# Side-chain changes in a minibinder against ribosome silencing factor

The target is ribosome silencing factor from Desulfonatronovibrio: MNDKPESLKKVNIILNNKLKMLGGLLSDKKARDILLFNVSNYSSVFEGIIVATAHGNRHCRALADHLLDEIKKQNLEYLGMEGYQEGEWILLDLNEIIIHLFTEETRLFYNLEGFWTKGSKIELTETPGTNS

The starting design is a minibinder of 70 residues: QEELAEPLYEAVEEMREFMQRFARTYGEKLLKSGEDLPEPLLAKLQIFVRKIFRIYARKISAALESLAKQ

A model of the two together, with the target as the first chain:
Amino acid sequence: MNDKPESLKKVNIILNNKLKMLGGLLSDKKARDILLFNVSNYSSVFEGIIVATAHGNRHCRALADHLLDEIKKQNLEYLGMEGYQEGEWILLDLNEIIIHLFTEETRLFYNLEGFWTKGSKIELTETPGTNS
Amino acid sequence: QEELAEPLYEAVEEMREFMQRFARTYGEKLLKSGEDLPEPLLAKLQIFVRKIFRIYARKISAALESLAKQ
């Protein structure tokens, strides 16, 4: 019986589009090494994880500011932010999606994305098979 | 009844597995340091624990709220 696969496909498409939109915002503001993970089939706690690198502390805060403006504009669920003042690791909690903004040295130290390597990686510039 | 609580159990288990991997990654460094840890390393590990625990705690709390609404 295939009753659930169809609704799960719709949920994944919506999640993936949201991840791509947020990743695109980060790319527009010159974040580097942007990783988008759909972890909904792997994690029972999160559905999407975004990791990106800022050029320094000021840029990290600027990326967070840009994301906050778009979160408000798009009326996305937003539960909080941590680490803004230091600008070395800023975490934005959008409930289903967690966004991690790092300076390069801090990203390398924690290697946080290594904890979700089994998730589905999403490509920013190409989406095989679904947008044609 | 256990079916209704499954999301809570899964969230707790995922947090446990995550923290076990954290402990494996850094626990040997902590044990080899004995009583003294370099302050920069300890501070960075405490930041990791605080941030990761916070988001898991929120998710566990949300699972409890969902269970209470049934």

The site combines an aromatic patch (target Trp89, Phe109, Tyr110, Phe115 and Trp116), a hydrophobic region around target Val45 and Phe46, and the acidic target residues Glu82 and Asp93. The binder's first helix runs from target Ser43 past Phe115, while its second lies across the target's strands. All structures and outcomes described here are computational predictions, and none comes from an experiment. Each change is made to the best binder so far, called the working design.

## 1. Ile47Phe

Ile47Phe is computed to be unfavorable. Both side chains rest against target Trp89 from the second helix, so the larger ring adds no partner, while binder Arg50 loses its salt bridge to target Glu82. Isoleucine stays.

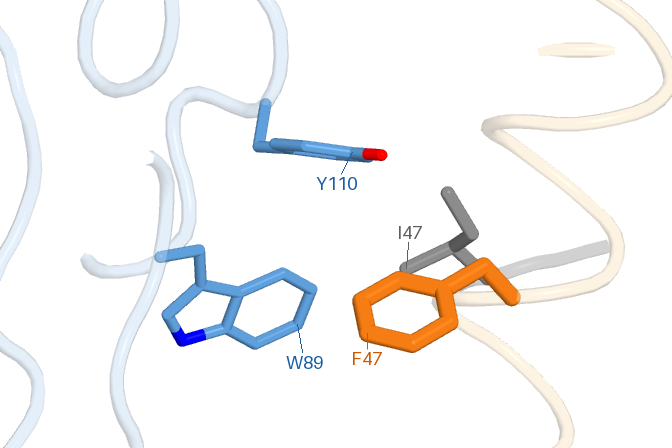
Ile47Phe, with the old side chain in gray, the new one in orange, and target Trp89 and Tyr110 in blue. Throughout, dashed lines are the polar contacts of just the one model drawn; the description keeps to bonds found in a majority of the models.

## 2. Ala11Lys

In the first helix, Ala11Lys is computed to be neutral and is not adopted. Alanine only grazes target Ser44 and Val45, whereas lysine lies against both and hydrogen bonds to the Ser44 backbone. The added contacts bring no evident benefit in this design.

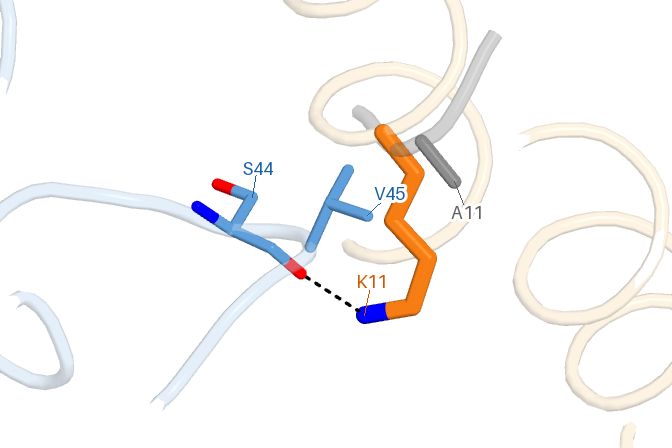
Ala11Lys beside target Ser44 and Val45.

## 3. Ile52Phe and Ile55Met

Together, Ile52Phe and Ile55Met are computed to be unfavorable. Beforehand, binder Ile55 sits against target Phe46, Leu91 and Ile98, and binder Ile52 lightly brushes target Trp89 and Leu112. The variant cannot be placed reliably on the target. Crowding is a possible cause, but neither change can be singled out.

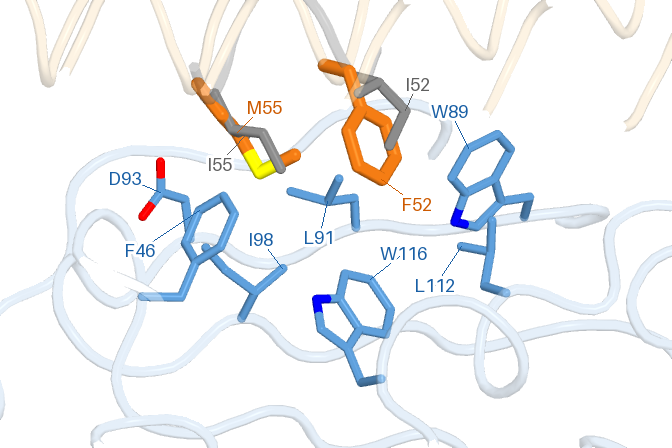
Ile52Phe and Ile55Met among target residues including Phe46, Trp89, Leu91, Ile98 and Leu112.

## 4. Phe22Ala and Thr25Ile

The pair Phe22Ala and Thr25Ile is computed to be favorable and enters the working design. Binder Phe22 scarcely reaches target Phe115 and binder Thr25 has no lasting partner, but both replacements pack against that ring, which binder Phe48 now leaves. The first helix may fit the ring better, although the credit cannot be divided.

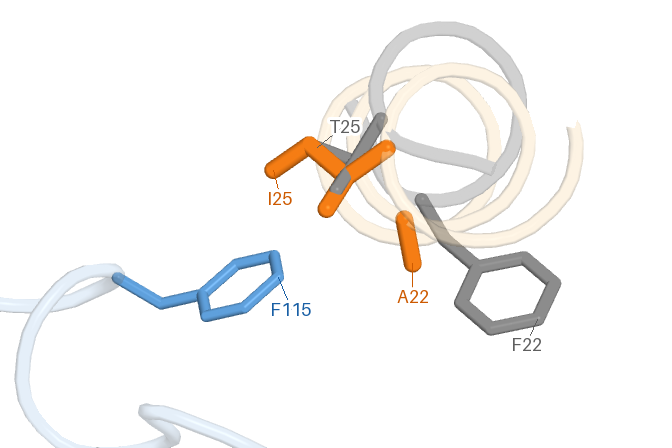
Phe22Ala and Thr25Ile next to target Phe115.

## 5. Arg21Ile and Tyr56His

Combining Arg21Ile with Tyr56His is computed to be strongly unfavorable. In the working design, Arg21 hydrogen bonds to the backbone of target Gly114 and leans on target Phe115, while binder Tyr56 covers target Val45 and Phe46. No dependable arrangement emerges for the variant, perhaps because contacts on both helices are disturbed at once.

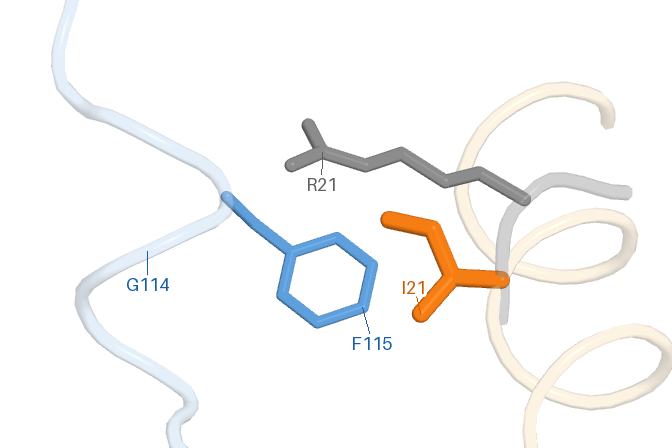
Arg21Ile near target Gly114 and Phe115, with the variant superimposed on the earlier design's pose.

## 6. Arg21Glu

The charge reversal Arg21Glu is computed to make little difference, and arginine stays. Glutamate gives up the hydrogen bond to target Gly114 but still lies against target Phe115. Neither that bond nor the positive charge therefore seems essential.

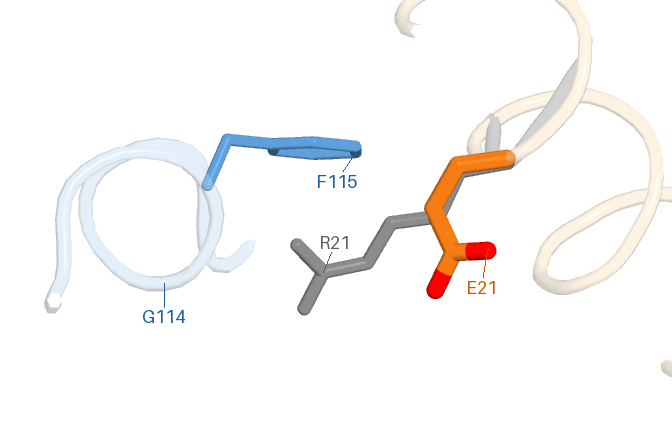
Arg21Glu with target Gly114 and Phe115.

## 7. Phe18Pro

Phe18Pro is computed to be highly unfavorable. Binder Phe18 packs against target Phe115 and Trp116, and the proline variant yields no trustworthy model of the complex. Proline removes the aromatic ring and lacks the backbone amide hydrogen that a helix uses, so both packing and helical structure may suffer.

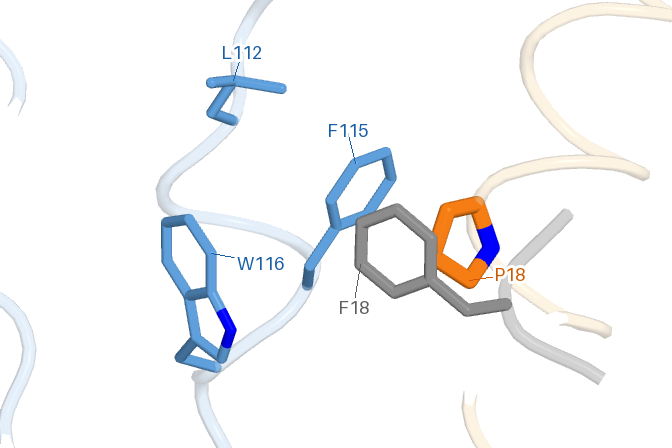
Phe18Pro facing target Leu112, Phe115 and Trp116.

## 8. Arg21Ile

On its own, Arg21Ile is computed to be unfavorable. Isoleucine meets target Leu112 as well as Phe115, and contacts shift along the first helix: binder Glu17 gains target Phe115, binder Ala22 loses it, and binder Glu14 loses its bond to the target Ser44 backbone.

Since glutamate is tolerated without the bond to target Gly114, isoleucine's branched shape is a likelier cause than the loss of that bond. The larger penalty in design 5 suggests that Tyr56His adds harm there.

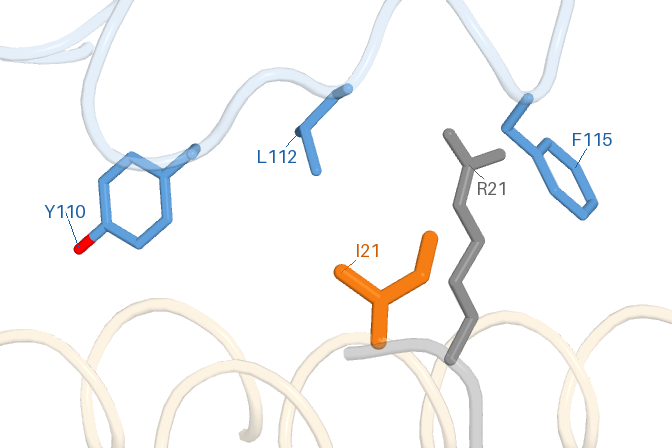
Arg21Ile near target Tyr110, Leu112 and Phe115, with the old binder superimposed on the new pose.

## 9. Pro38Lys

Pro38Lys is computed to be favorable and is carried forward. Neither residue makes a persistent contact with the target, so the contacts do not explain the gain. Lysine may benefit the second helix or add useful positive charge.

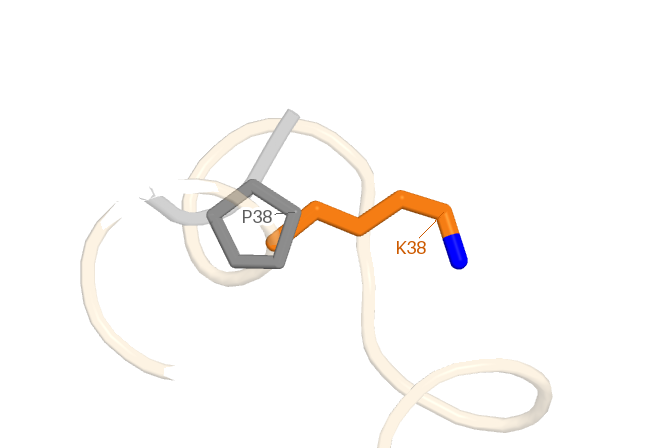
Pro38Lys, with no target residue near enough to be drawn.

## 10. Ile55Ala

The truncation Ile55Ala is computed to be unfavorable. Isoleucine touches target Phe46, Leu91, Asp93 and Ile98, of which alanine keeps only Phe46. Binder Arg58 and Lys59 gain some packing, but each loses a polar contact. A methyl group probably leaves this largely hydrophobic region underfilled.

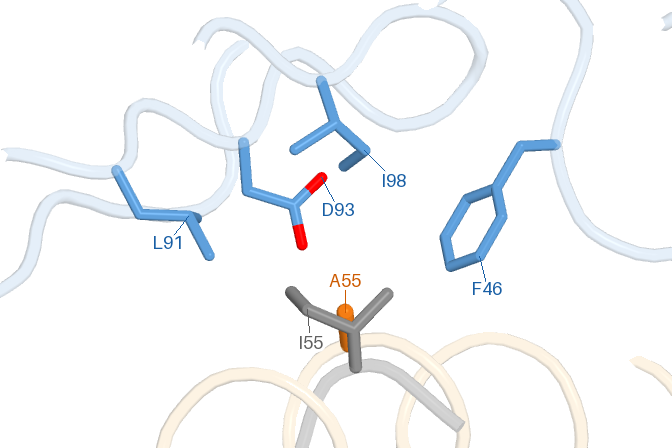
Ile55Ala amid target Phe46, Leu91, Asp93 and Ile98.

## 11. Ile52Phe and Arg58Leu

The design carrying Ile52Phe and Arg58Leu is computed to be unfavorable. Phenylalanine extends the packing at binder position 52 from target Trp89 to Leu112 and Trp116. Leucine, however, forfeits arginine's salt bridge to target Asp93, hydrogen bond to target Asn95 and contact with target Leu79. These losses plausibly outweigh the new packing, though neither change is tested alone.

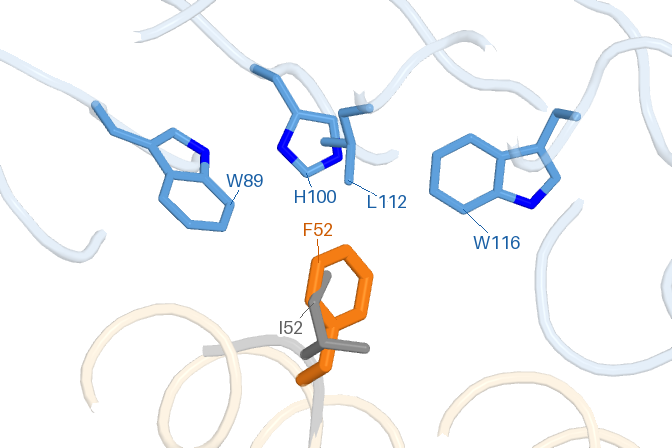
Ile52Phe with target Trp89, His100, Leu112 and Trp116.

## 12. Ala11Lys

Applied to the present working design, Ala11Lys is computed to be favorable and is kept. Lysine again replaces a glancing contact with packing against target Ser44 and Val45 and a bond to the Ser44 backbone. This time binder Glu14 also gains a hydrogen bond to that serine, and binder Ile25 regains target Phe115. The contrast with design 2 suggests that the benefit depends on the surrounding sequence.

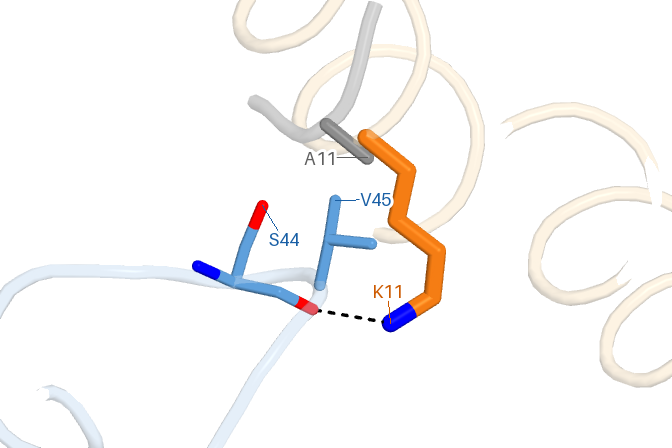
Ala11Lys at target Ser44 and Val45.

## 13. Leu45Asn

Leu45Asn is computed to be unfavorable. Leucine rests on target Phe109, whereas asparagine holds no stable contact, and binder Tyr26 moves from target Phe115 to Phe109. A short polar side chain with low helix propensity probably suits this spot beside an aromatic ring poorly.

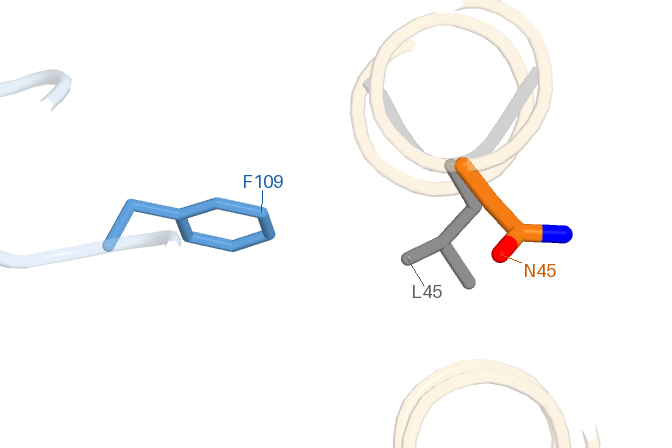
Leu45Asn beside target Phe109.

## 14. Glu14Asp

Shortening the acid through Glu14Asp is computed to be neutral, so glutamate remains. Aspartate makes fewer contacts but preserves the hydrogen bonds to target Ser43 and the Ser44 backbone, along with packing against target Val45. These shared contacts appear sufficient for this loop.

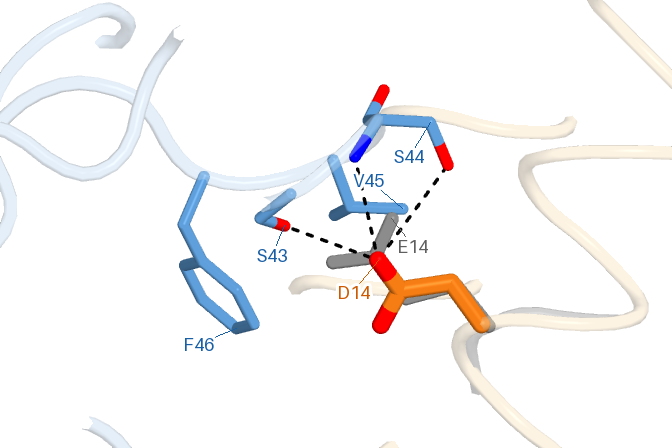
Glu14Asp alongside target Ser43, Ser44, Val45 and Phe46.

## 15. Ile52Met

Ile52Met is computed to be favorable and joins the working design. Methionine keeps isoleucine's contact with target Trp89 and also reaches target Leu112, presumably because its chain is longer and more flexible. Binder Lys29, Lys44 and Phe48 gain contacts with target Phe109, Tyr110 and Phe115, respectively. Contacts with target Leu91 and Asn95 are lost, but the aromatic patch seems more closely engaged.

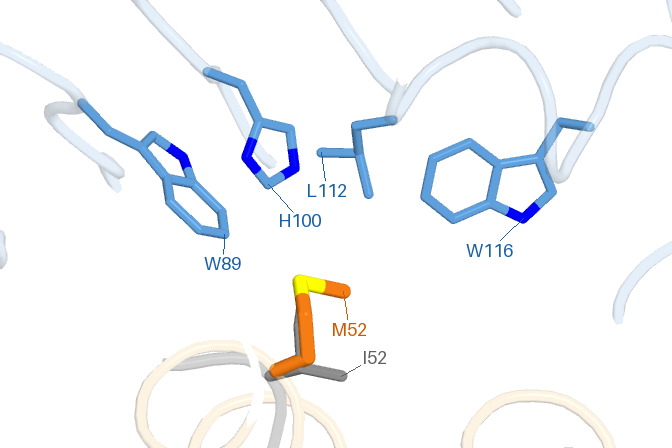
Ile52Met among target Trp89, His100, Leu112 and Trp116.

## 16. Ile47Lys

Introducing a charge with Ile47Lys is computed to be unfavorable. Lysine exchanges packing against target Trp89 for a salt bridge to target Glu86, and binder Met52 slips off target Leu112. The ion pair apparently fails to repay the lost hydrophobic contact.

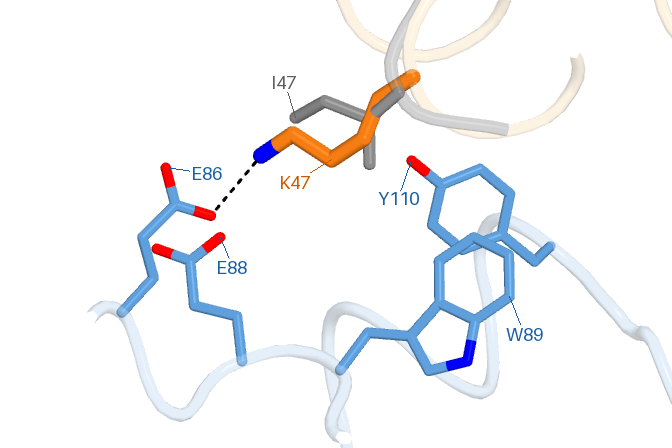
Ile47Lys near target Glu86, Glu88, Trp89 and Tyr110.

## 17. Leu45Ile

Leu45Ile is computed to have essentially no effect, and leucine is retained. In the current working design, leucine has no consistent target partner, and isoleucine only skims target Phe109. Taken with the asparagine result, this suggests that hydrophobic character matters more here than exact shape.

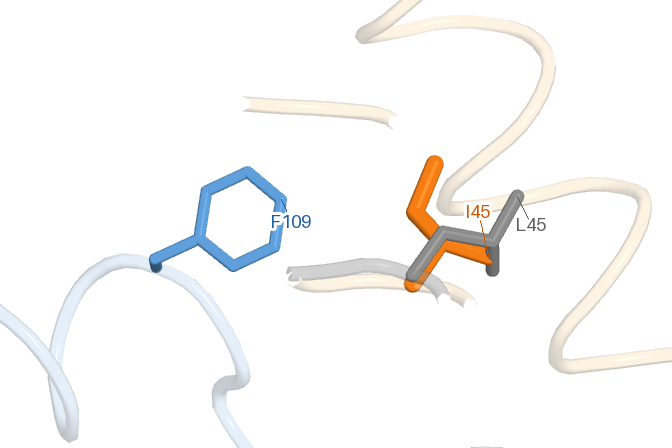
Leu45Ile next to target Phe109.

## 18. Glu10Ala and Ile47Lys

Made jointly, Glu10Ala and Ile47Lys are computed to be unfavorable. Binder residue 10 bonds to target Ser44 through its own backbone, so alanine preserves that link. Lysine loses isoleucine's packing and only brushes target Glu88, Trp89 and Tyr110. Design 16 makes lysine the likelier cause, although Glu10Ala is not tested separately.

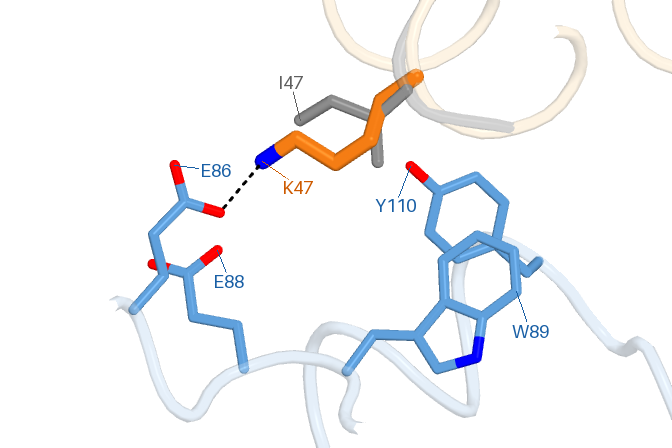
Ile47Lys with target Glu86, Glu88, Trp89 and Tyr110.

## What the target asks of a binder

The best design overall carries Ala11Lys, Phe22Ala, Thr25Ile, Pro38Lys and Ile52Met. It is computed to be far more favorable than the start, and its interface is predicted with confidence.

Its sequence is: QEELAEPLYEKVEEMREFMQRAARIYGEKLLKSGEDLKEPLLAKLQIFVRKMFRIYARKISAALESLAKQ

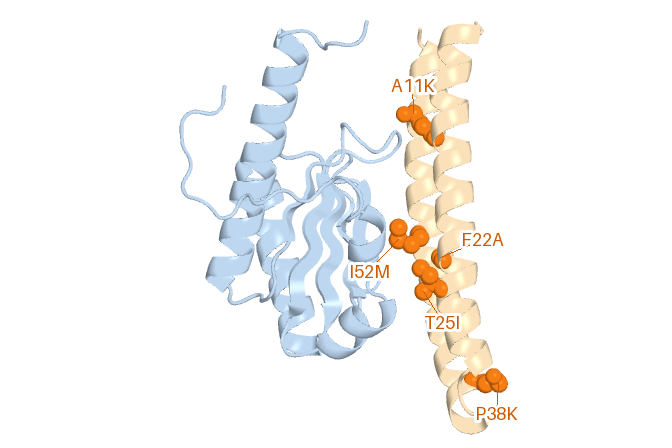
The final complex, with the target in pale blue, the binder in pale orange, and side chains that differ from the start as orange spheres.

The predictions favor hydrophobic coverage of the target's aromatic patch. On the first helix, binder Phe18, a small Ala22 and an aliphatic Ile25 gather around target Phe115, with either arginine or glutamate at position 21. On the second, binder Ile47, Phe48 and a flexible Met52 cover target Trp89, while binder Ile55 and Tyr56 supply bulk against target Phe46.

Around this core, the predictions favor matched polar groups. Binder Lys11 and an acid at position 14 engage the target loop from Ser43 to Val45. Binder Arg54, Arg58 and Lys59 pair with target Glu82, Asp93 and Glu47, respectively, although their separate contributions are untested. At positions with little or no target contact, lysine is preferred to proline at binder position 38, and an aliphatic residue to asparagine at 45.

The binder changes that the predictions discourage are proline at 18, isoleucine at 21, phenylalanine or lysine at 47, and alanine at 55. Histidine at 56, leucine at 58, phenylalanine at 52 and methionine at 55 also warrant caution, though that evidence comes only from paired changes.